Client: My target is an NTF2 fold immunity protein domain-containing protein from Pseudomonadota, possibly just one domain of it, and I have an 80-residue minibinder.

Target: MDEIELKAYLTERVLSFCTRWNSIENTLYTERTAEEDKLRQELPVAEFHYAKQTDWFTLLSEQIAPLFDDFCTDKPRIYGGKVRNSFGFPSKFNGCDHPLEVQITLKNKSRAEIYIKTNTKFEDEYLFIALKKADEWRIDSYKNRRYGNEKWSVQIL

Starting binder: MRRRRVLDFIMEEFIKVPGDEIRKFLERFIKENGGEVVIYVKINGIDIYFYYTDDELTIFVAYPNYIRIYEFEFEEEEER

The predicted pose of the binder on its target:
Amino acid sequence: MDEIELKAYLTERVLSFCTRWNSIENTLYTERTAEEDKLRQELPVAEFHYAKQTDWFTLLSEQIAPLFDDFCTDKPRIYGGKVRNSFGFPSKFNGCDHPLEVQITLKNKSRAEIYIKTNTKFEDEYLFIALKKADEWRIDSYKNRRYGNEKWSVQIL
Amino acid sequence: MRRRRVLDFIMEEFIKVPGDEIRKFLERFIKENGGEVVIYVKINGIDIYFYYTDDELTIFVAYPNYIRIYEFEFEEEEER
């Protein structure tokens, strides 16, 4: 695979990962919010926090596990990963499904950086690290920054 | 023209961390990001921490089985 083909491949892989993740997260957040709104209508405030709720974190884990299997490195992840991840709003990769700019930097034969610039109101920028192992490229980690800041914040994948 | 500061919503996040571990979570968060807890309140047995750094306000709500995080940014707004 030449460099042009590799860059196109990495672009497609990262954007697909982000799109699928955002879809899962947006659905989960919406459903959780609806359940919370229903509880607020049906229960006194003092009882609200003790009501039985859906196990949203188990549902998250079940839905993101295939994404980790398909797209990510299999390293141990003490935080994040399949079982200790988070969800919220905006979604983790907000804006990456319709990027303004994607740039791939091939650092060496086994390491790539995928830069994504978005048009979110926070001007989110993302930097994904992809690693090649056993002839397969996988997403290892990412960073983000906002508002044109020069410094990247390491995020938990 | 006069200016005042308002809060603009940035994000909300739900993290699987038991609420009794929130102090350890905050210590790590502060070590990594700086800033300080400026207000602590307890409402109906739920601990709520207000954290401030770089003109951002972060609110951590410690439920028994997870932490809910709200993040806001201070913005200047023209007085109406």
């Amino acid at each position: 695979m030449d460099e042009i083909e590799l860059k196109a491949y990495l672009t497609e892989r990262v954007l697909s990962f982000c799109t699928r993740w955002n879809s899962i997260e947006n659905t989960l957040y919406t459903e959780r919010t609806a359940e919370e709104d229903k509880l607020r209508q049906e229960l006194p405030v003092a009882e609200f926090h003790y009501a039985k709720q859906t196990d949203w974190f188990t549902l998250l884990s079940e839905q993101i596990a295939p994404l980790f299997d398909d797209f990510c490195t299999d390293k141990p992840r003490i935080y994040g990963g399949k079982v200790r991840n988070s969800f919220g709003f905006p979604s983790k990769f907000n804006g990456c499904d319709h990027p303004l700019e994607v740039q791939i930097t091939l650092k060496n034969k086994s390491r790539a950086e995928i830069y994504i610039k978005t048009n979110t109101k926070f001007e989110d920028e993302y930097l994904f690290i992809a690693l090649k192992k056993a002839d397969e490229w996988r997403i290892d980690s990412y960073k983000n920054r906002r508002y044109g800041n020069e410094k990247w914040s390491v995020q938990i994948l | 023209m006069r200016r005042r500061r308002v809060l603009d919503f940035i994000m909300e996040e739900f993290i699987k961390v038991p609420g009794d571990e929130i102090r350890k979570f905050l210590e790590r968060f502060i070590k990594e990001n700086g800033g300080e807890v400026v207000i602590y309140v307890k409402i109906n047995g739920i601990d709520i921490y207000f954290y401030y750094t770089d003109d951002e306000l972060t609110i951590f709500v410690a439920y028994p089985n997870y932490i809910r995080i709200y993040e806001f940014e201070f913005e200047e707004e023209e007085e109406r």

Where do they meet?

Consultant: The binder's first strand pairs with the target's backbone at Phe87 and Phe89. Around it, the target offers aromatic side chains such as Tyr29, Phe57 and Tyr147, and charged ones such as Arg32 and Glu36. Every structure and binding change here is computed, and none is confirmed by measurement. Each step is compared with the parent, the best design so far.

Client: The first step is K16P/E73R. The binder's Lys16, in a loop, rests on the target's Phe57, while its Glu73 hydrogen-bonds to and lies against Tyr147. Would this variant hurt the binder's grip?

Consultant: No, it is predicted to improve it, and becomes the parent. Pro16 keeps Phe57 and adds the target's Arg84, Asn85 and Ser86. Arg73 stays against Tyr147 without the hydrogen bond. Proline may stiffen the loop in a shape that fits, though this step cannot divide the credit.

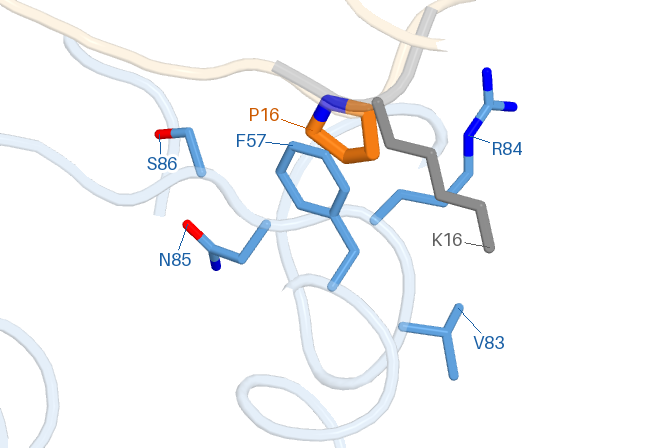
K16P, with the old side chain gray, the new one orange, and the target's Phe57, Arg84, Asn85 and Ser86 blue. These views use one predicted model apiece and draw its polar contacts as dashes; only those that persist from model to model count as bonds in the text.

Client: The binder's Phe14, on the first strand, nestles among the target's Tyr29, Arg32, Phe57 and Phe87. Its helical Glu32 has no stable contact. Is this binder improved by F14D/E32Y?

Consultant: It appears not; predicted binding is about the same, so the parent stays. Asp14 keeps the backbone bond to Phe87, and both it and the binder's Glu12 form salt bridges with Arg32. Those may offset losing the ring and approaching the target's acidic Glu36. Tyr32 finds no partner.

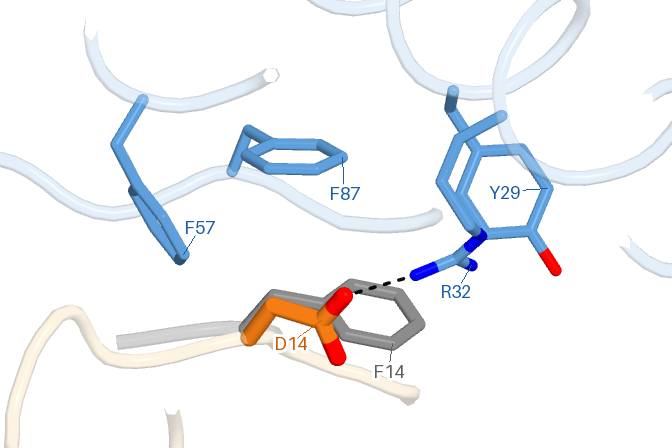
F14D beside the target's Tyr29, Arg32, Phe57 and Phe87.

Client: On the same strand, Met11 only grazes the target's Phe89 and Pro90. Should M11R go into the affinity-maturation round?

Consultant: Yes; it seems to boost predicted binding, and joins K16P/E73R in the parent. Arg11 settles against Pro90. Elsewhere, the binder's Ile10, Ile15 and Phe25 gain contacts with the target's Arg146, Ile156 and Tyr79, respectively. Better overall seating may outweigh the repulsion between Arg11 and nearby Arg146.

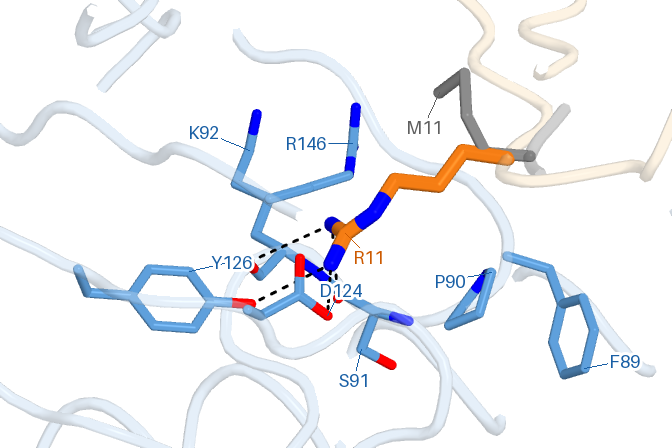
M11R with the target's Phe89, Pro90, Lys92, Asp124 and Arg146.

Client: The binder's strand residue Ile15 touches the target's Ser86 and Ile156, and its loop residue Gly45 brushes Tyr50. Weaker or stronger: the binder with I15W/G45Y?

Consultant: Neither, by prediction, so neither substitution is kept. Trp15 retains both partners and adds Asn85, while Tyr45 makes no lasting contact. The binder's Asn44 loses its backbone hydrogen bond to Tyr50. There seems to be room for a larger residue at 15, without a net gain from this pair.

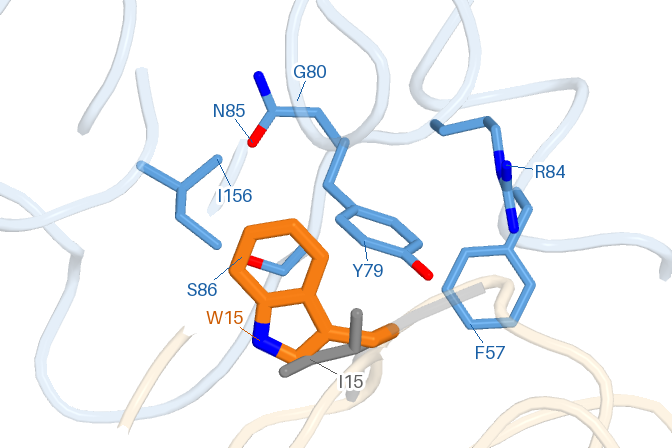
I15W near the target's Asn85, Ser86 and Ile156.

Client: Tyr66, on the binder's fifth strand, lies against the target's Phe57. Would Y66R hurt its grip?

Consultant: Yes, it is expected to weaken binding, and is dropped. Arg66 still reaches Phe57, but the binder loses contacts from Ile15 to Ile156, Asn44 to Tyr50 and Tyr63 to His49. A flat ring probably supports this patch better than a flexible, charged chain.

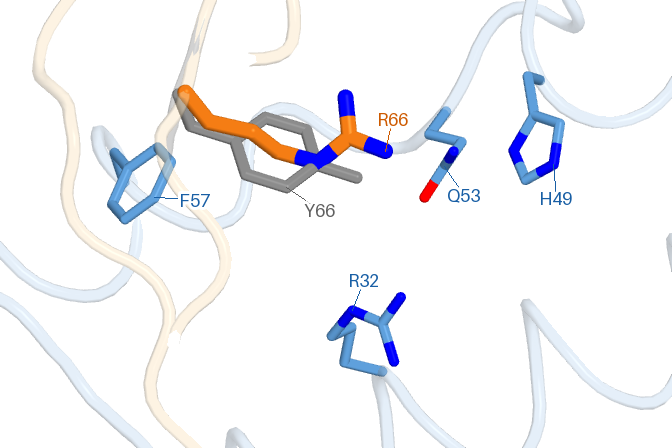
Y66R with the target's Arg32, His49, Gln53 and Phe57.

Client: The binder's Ile10 touches the target's Phe122 and Arg146, and its Asn44 has that backbone bond to Tyr50. Is it improved by I10A/N44Y?

Consultant: It appears not; the predicted grip is essentially unchanged, as is the parent. Ala10 keeps only Phe122. Tyr44 preserves the backbone bond and leans on the target's Val45 and Ala46, while the binder's Asp8 pairs with Lys121. Gains and losses may cancel.

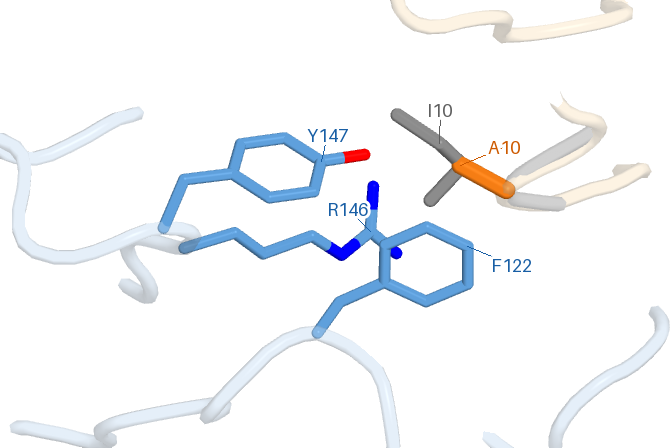
I10A beside the target's Phe122, Arg146 and Tyr147.

Client: In the parent, Pro16 sits against the target's Phe57, Arg84 and Asn85. Should P16Y go into the maturation round?

Consultant: No; it seems to undermine binding in the model. Tyr16 holds only Phe57, and the neighboring binder residues Ile15 and Val17 let go of Ile156 and Tyr79. That suggests proline shapes the loop for its neighbors too.

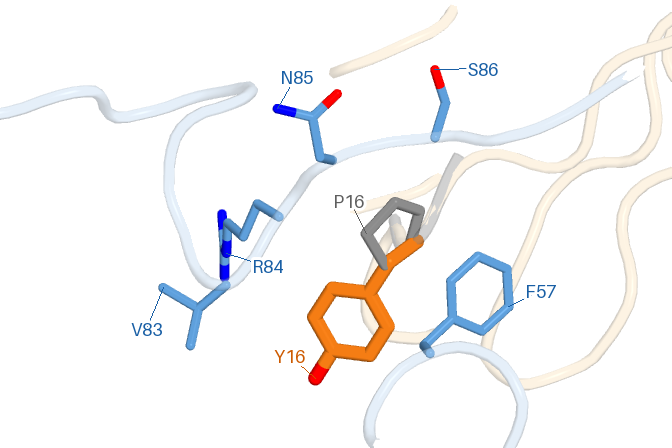
P16Y with the target's Phe57, Arg84, Asn85 and Ser86.

Client: The binder's Glu13 hydrogen-bonds to the target's Ser86 and forms a salt bridge with Lys92. Its Arg68, on the fifth strand, pairs with Glu36 but lies near Arg32 and Arg40. Weaker or stronger with E13D/R68A?

Consultant: Neither, as computed, so the parent stands. The shorter Asp13 keeps the Ser86 bond and adds one to Phe87's backbone, but loses Lys92 and nears the target's Glu25. Ala68 gives up attraction and repulsion together, which may roughly balance.

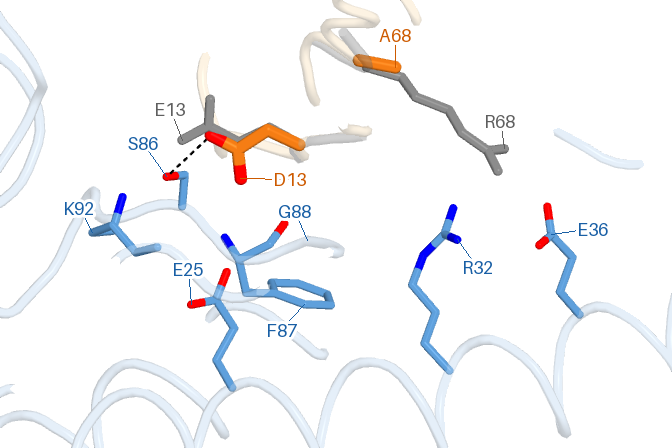
E13D and R68A with the target's Glu25, Arg32, Glu36, Ser86, Phe87 and Lys92.

Client: Glu56, on the binder's fourth strand, just skims the target's Arg146 and Tyr147. Would E56Q hurt the grip?

Consultant: No, predicted binding should hold steady, and we keep the parent. Gln56 hardly reaches Arg146, while the binder's Asp55 gains a hydrogen bond to Asn149. A charge with so little contact probably contributes little.

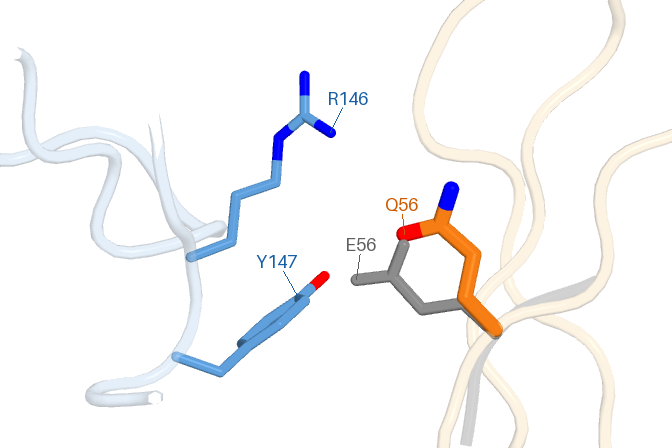
E56Q near the target's Arg146 and Tyr147.

Client: In the parent's helix, Glu32 now rests on the target's Val154, and Asn33 hydrogen-bonds to that valine's backbone. Is the binder improved by E32V/N33G?

Consultant: It appears not; modelled binding worsens, and the pair is set aside. Neither new residue holds the target, and the binder's Ile15 and Phe25 lose Ile156 and Tyr79. The helix may lose an anchor, and both valine and glycine are relatively poor helix formers. Either substitution could be responsible.

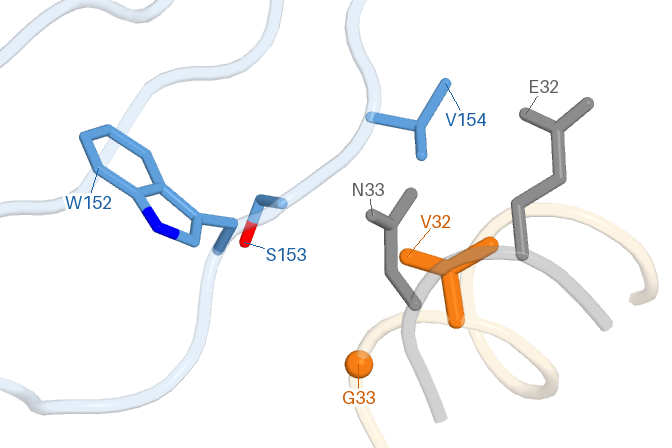
E32V and N33G by the target's Trp152, Ser153 and Val154.

Client: The binder's Arg73, on the fifth strand, lies against the target's Tyr147. Should R73Q go into the maturation round?

Consultant: Optional; predicted binding seems unaffected, so the parent keeps arginine. Gln73 makes the same contact, suggesting that it needs no positive charge.

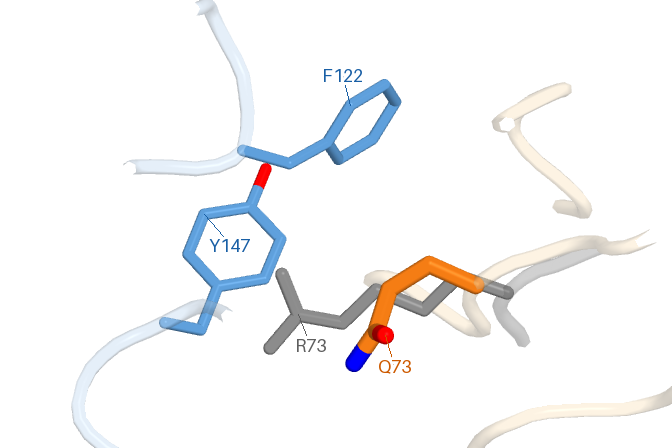
R73Q beside the target's Phe122 and Tyr147.

Client: Besides the marginal Glu56, the binder's fourth strand carries Tyr63, which touches and hydrogen-bonds to the target's His49. Weaker or stronger with E56V/Y63F?

Consultant: Neither, in the predictions, and the parent remains. Val56 has no stable partner. Phe63 stays against His49 without the hydrogen bond, so the hydroxyl looks dispensable.

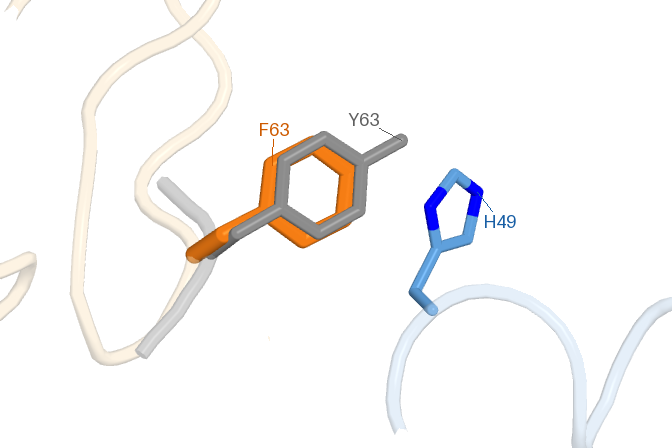
Y63F next to the target's His49.

Client: Back to the binder's Arg73, on the target's Tyr147. Would R73Y hurt the grip?

Consultant: No, computed binding should hold steady, leaving the parent in place. Tyr73 touches both Tyr147 and Phe122, but the binder's Ile15 and Asn44 lose their contacts with Ile156 and Tyr50. The extra aromatic contact may merely offset those losses.

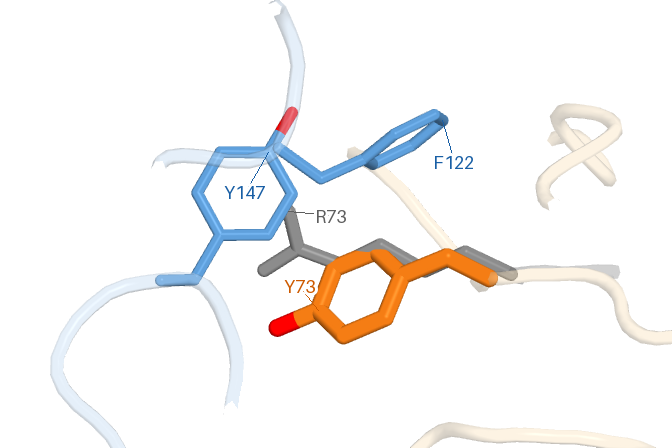
R73Y with the target's Phe122 and Tyr147.

Client: And is the binder improved by R73K, at that same contact with Tyr147?

Consultant: It appears not; predicted binding scarcely moves, and arginine stays. Lys73 also rests on the target's ring. With such different side chains serving equally well, the first step's gain more likely comes from Pro16, although removing glutamate's negative charge could have helped.

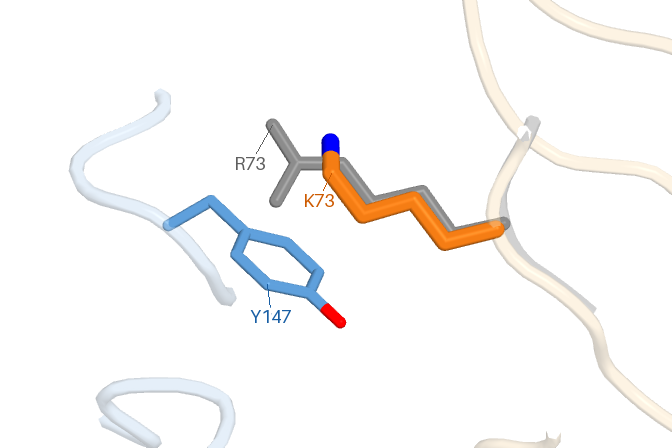
R73K against the target's Tyr147.

Client: On the first strand, the binder's Ile10 contacts the target's Phe122 and Arg146. Should I10T go into the maturation round?

Consultant: Optional; binding seems unaffected in the model, so it is not carried forward. Thr10 keeps Phe122 and makes a backbone hydrogen bond to Arg146, while the binder's Glu71 loses its salt bridge to that arginine. As with alanine, a large hydrophobic side chain seems unnecessary here.

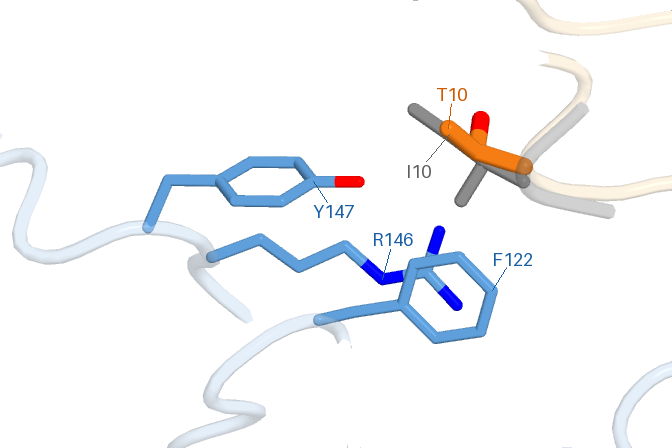
I10T with the target's Phe122, Arg146 and Tyr147.

Client: Take the binder's Pro16 again, against the target's Phe57, Arg84 and Asn85. Weaker or stronger with P16F?

Consultant: Weaker, by prediction, so proline stays. Phe16 keeps Phe57 and Arg84 but loses Asn85, and the binder's Ile15 and Val17 again leave their partners. Phenylalanine has no hydroxyl, so tyrosine's probably was not the problem. Added bulk or lost backbone restraint would explain both results.

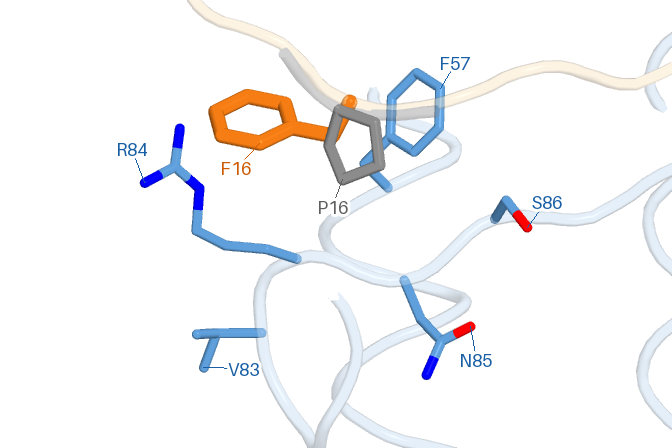
P16F beside the target's Phe57, Arg84, Asn85 and Ser86.

Client: The binder's helical Asn33 hydrogen-bonds to the backbone of the target's Val154. Would N33P hurt the grip?

Consultant: Yes, it is predicted to weaken binding, and is not kept. Pro33 has no steady contact, and the binder's Glu32 slips off Val154 too. Losing the asparagine's bond fits both this result and the glycine variant, though proline may also distort the helix.

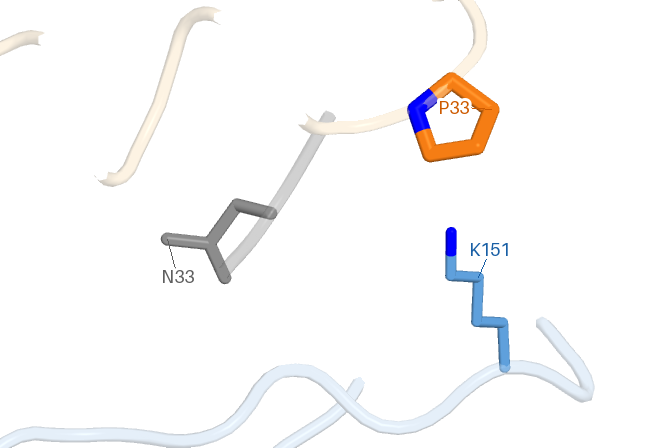
N33P near the target's Lys151, with the old binder laid onto the new pose.

Client: In that helix, the binder's Arg28 leans on the target's Tyr79. Is the binder improved by R28D?

Consultant: It appears not; expected binding is much the same, and the parent holds. Asp28 still touches Tyr79 and adds a hydrogen bond. Since tyrosine is uncharged, it can plausibly accommodate either sign of charge.

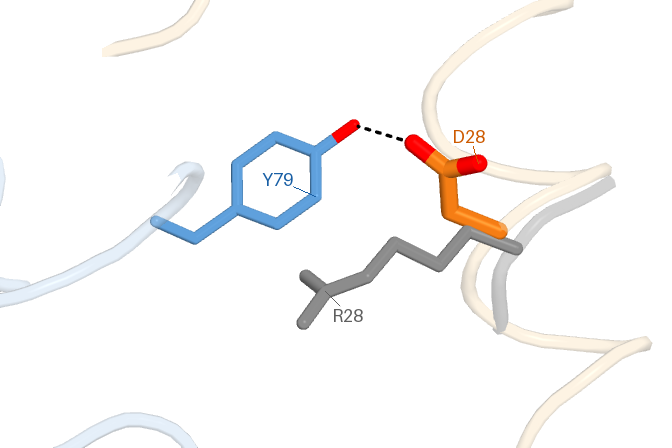
R28D beside the target's Tyr79.

Client: Ile46, on the binder's third strand, sits against the target's Tyr50. Should I46R go into the maturation round?

Consultant: Optional; computed binding seems unaffected, so it is left out. Arg46 only brushes the target's His49, and the binder's Asn44 and Tyr63 lose contacts with Tyr50 and His49. The contacts don't explain why this costs so little.

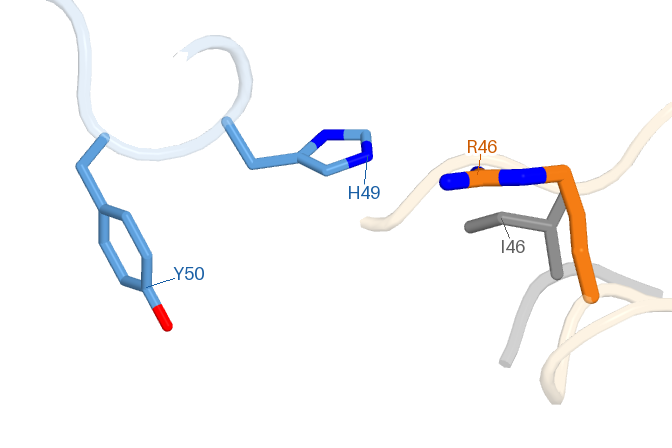
I46R near the target's His49 and Tyr50.

Client: Which design comes out best overall?

Consultant: The one with M11R/K16P/E73R. It is predicted to bind better than the start, and its interface is modelled with confidence.

Final binder: MRRRRVLDFIREEFIPVPGDEIRKFLERFIKENGGEVVIYVKINGIDIYFYYTDDELTIFVAYPNYIRIYEFRFEEEEER

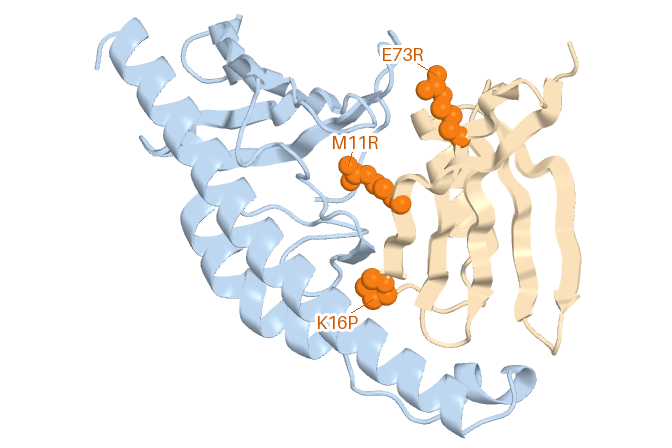
The final complex, with the target pale blue, the binder pale orange, and side chains that differ from the start as orange spheres.

Client: So what does this target want from a binder?

Consultant: The predictions favor a strand whose backbone, at binder positions 12 and 14, pairs with the target's Phe89 and Phe87. They prefer arginine to methionine at 11, against Pro90, and proline at 16, against Phe57, Arg84 and Asn85. They also favor tyrosine at 66, on Phe57, and asparagine at 33, bonding to Val154's backbone.

Binder positions 10, 28, 46, 56 and 73 accept varied chemistry, and phenylalanine appears sufficient at 63. Extra contacts at the tolerant positions bring no clear predicted gain. The models argue against aromatic rings at 16, arginine at 66, proline at 33, and valine at 32 combined with glycine at 33.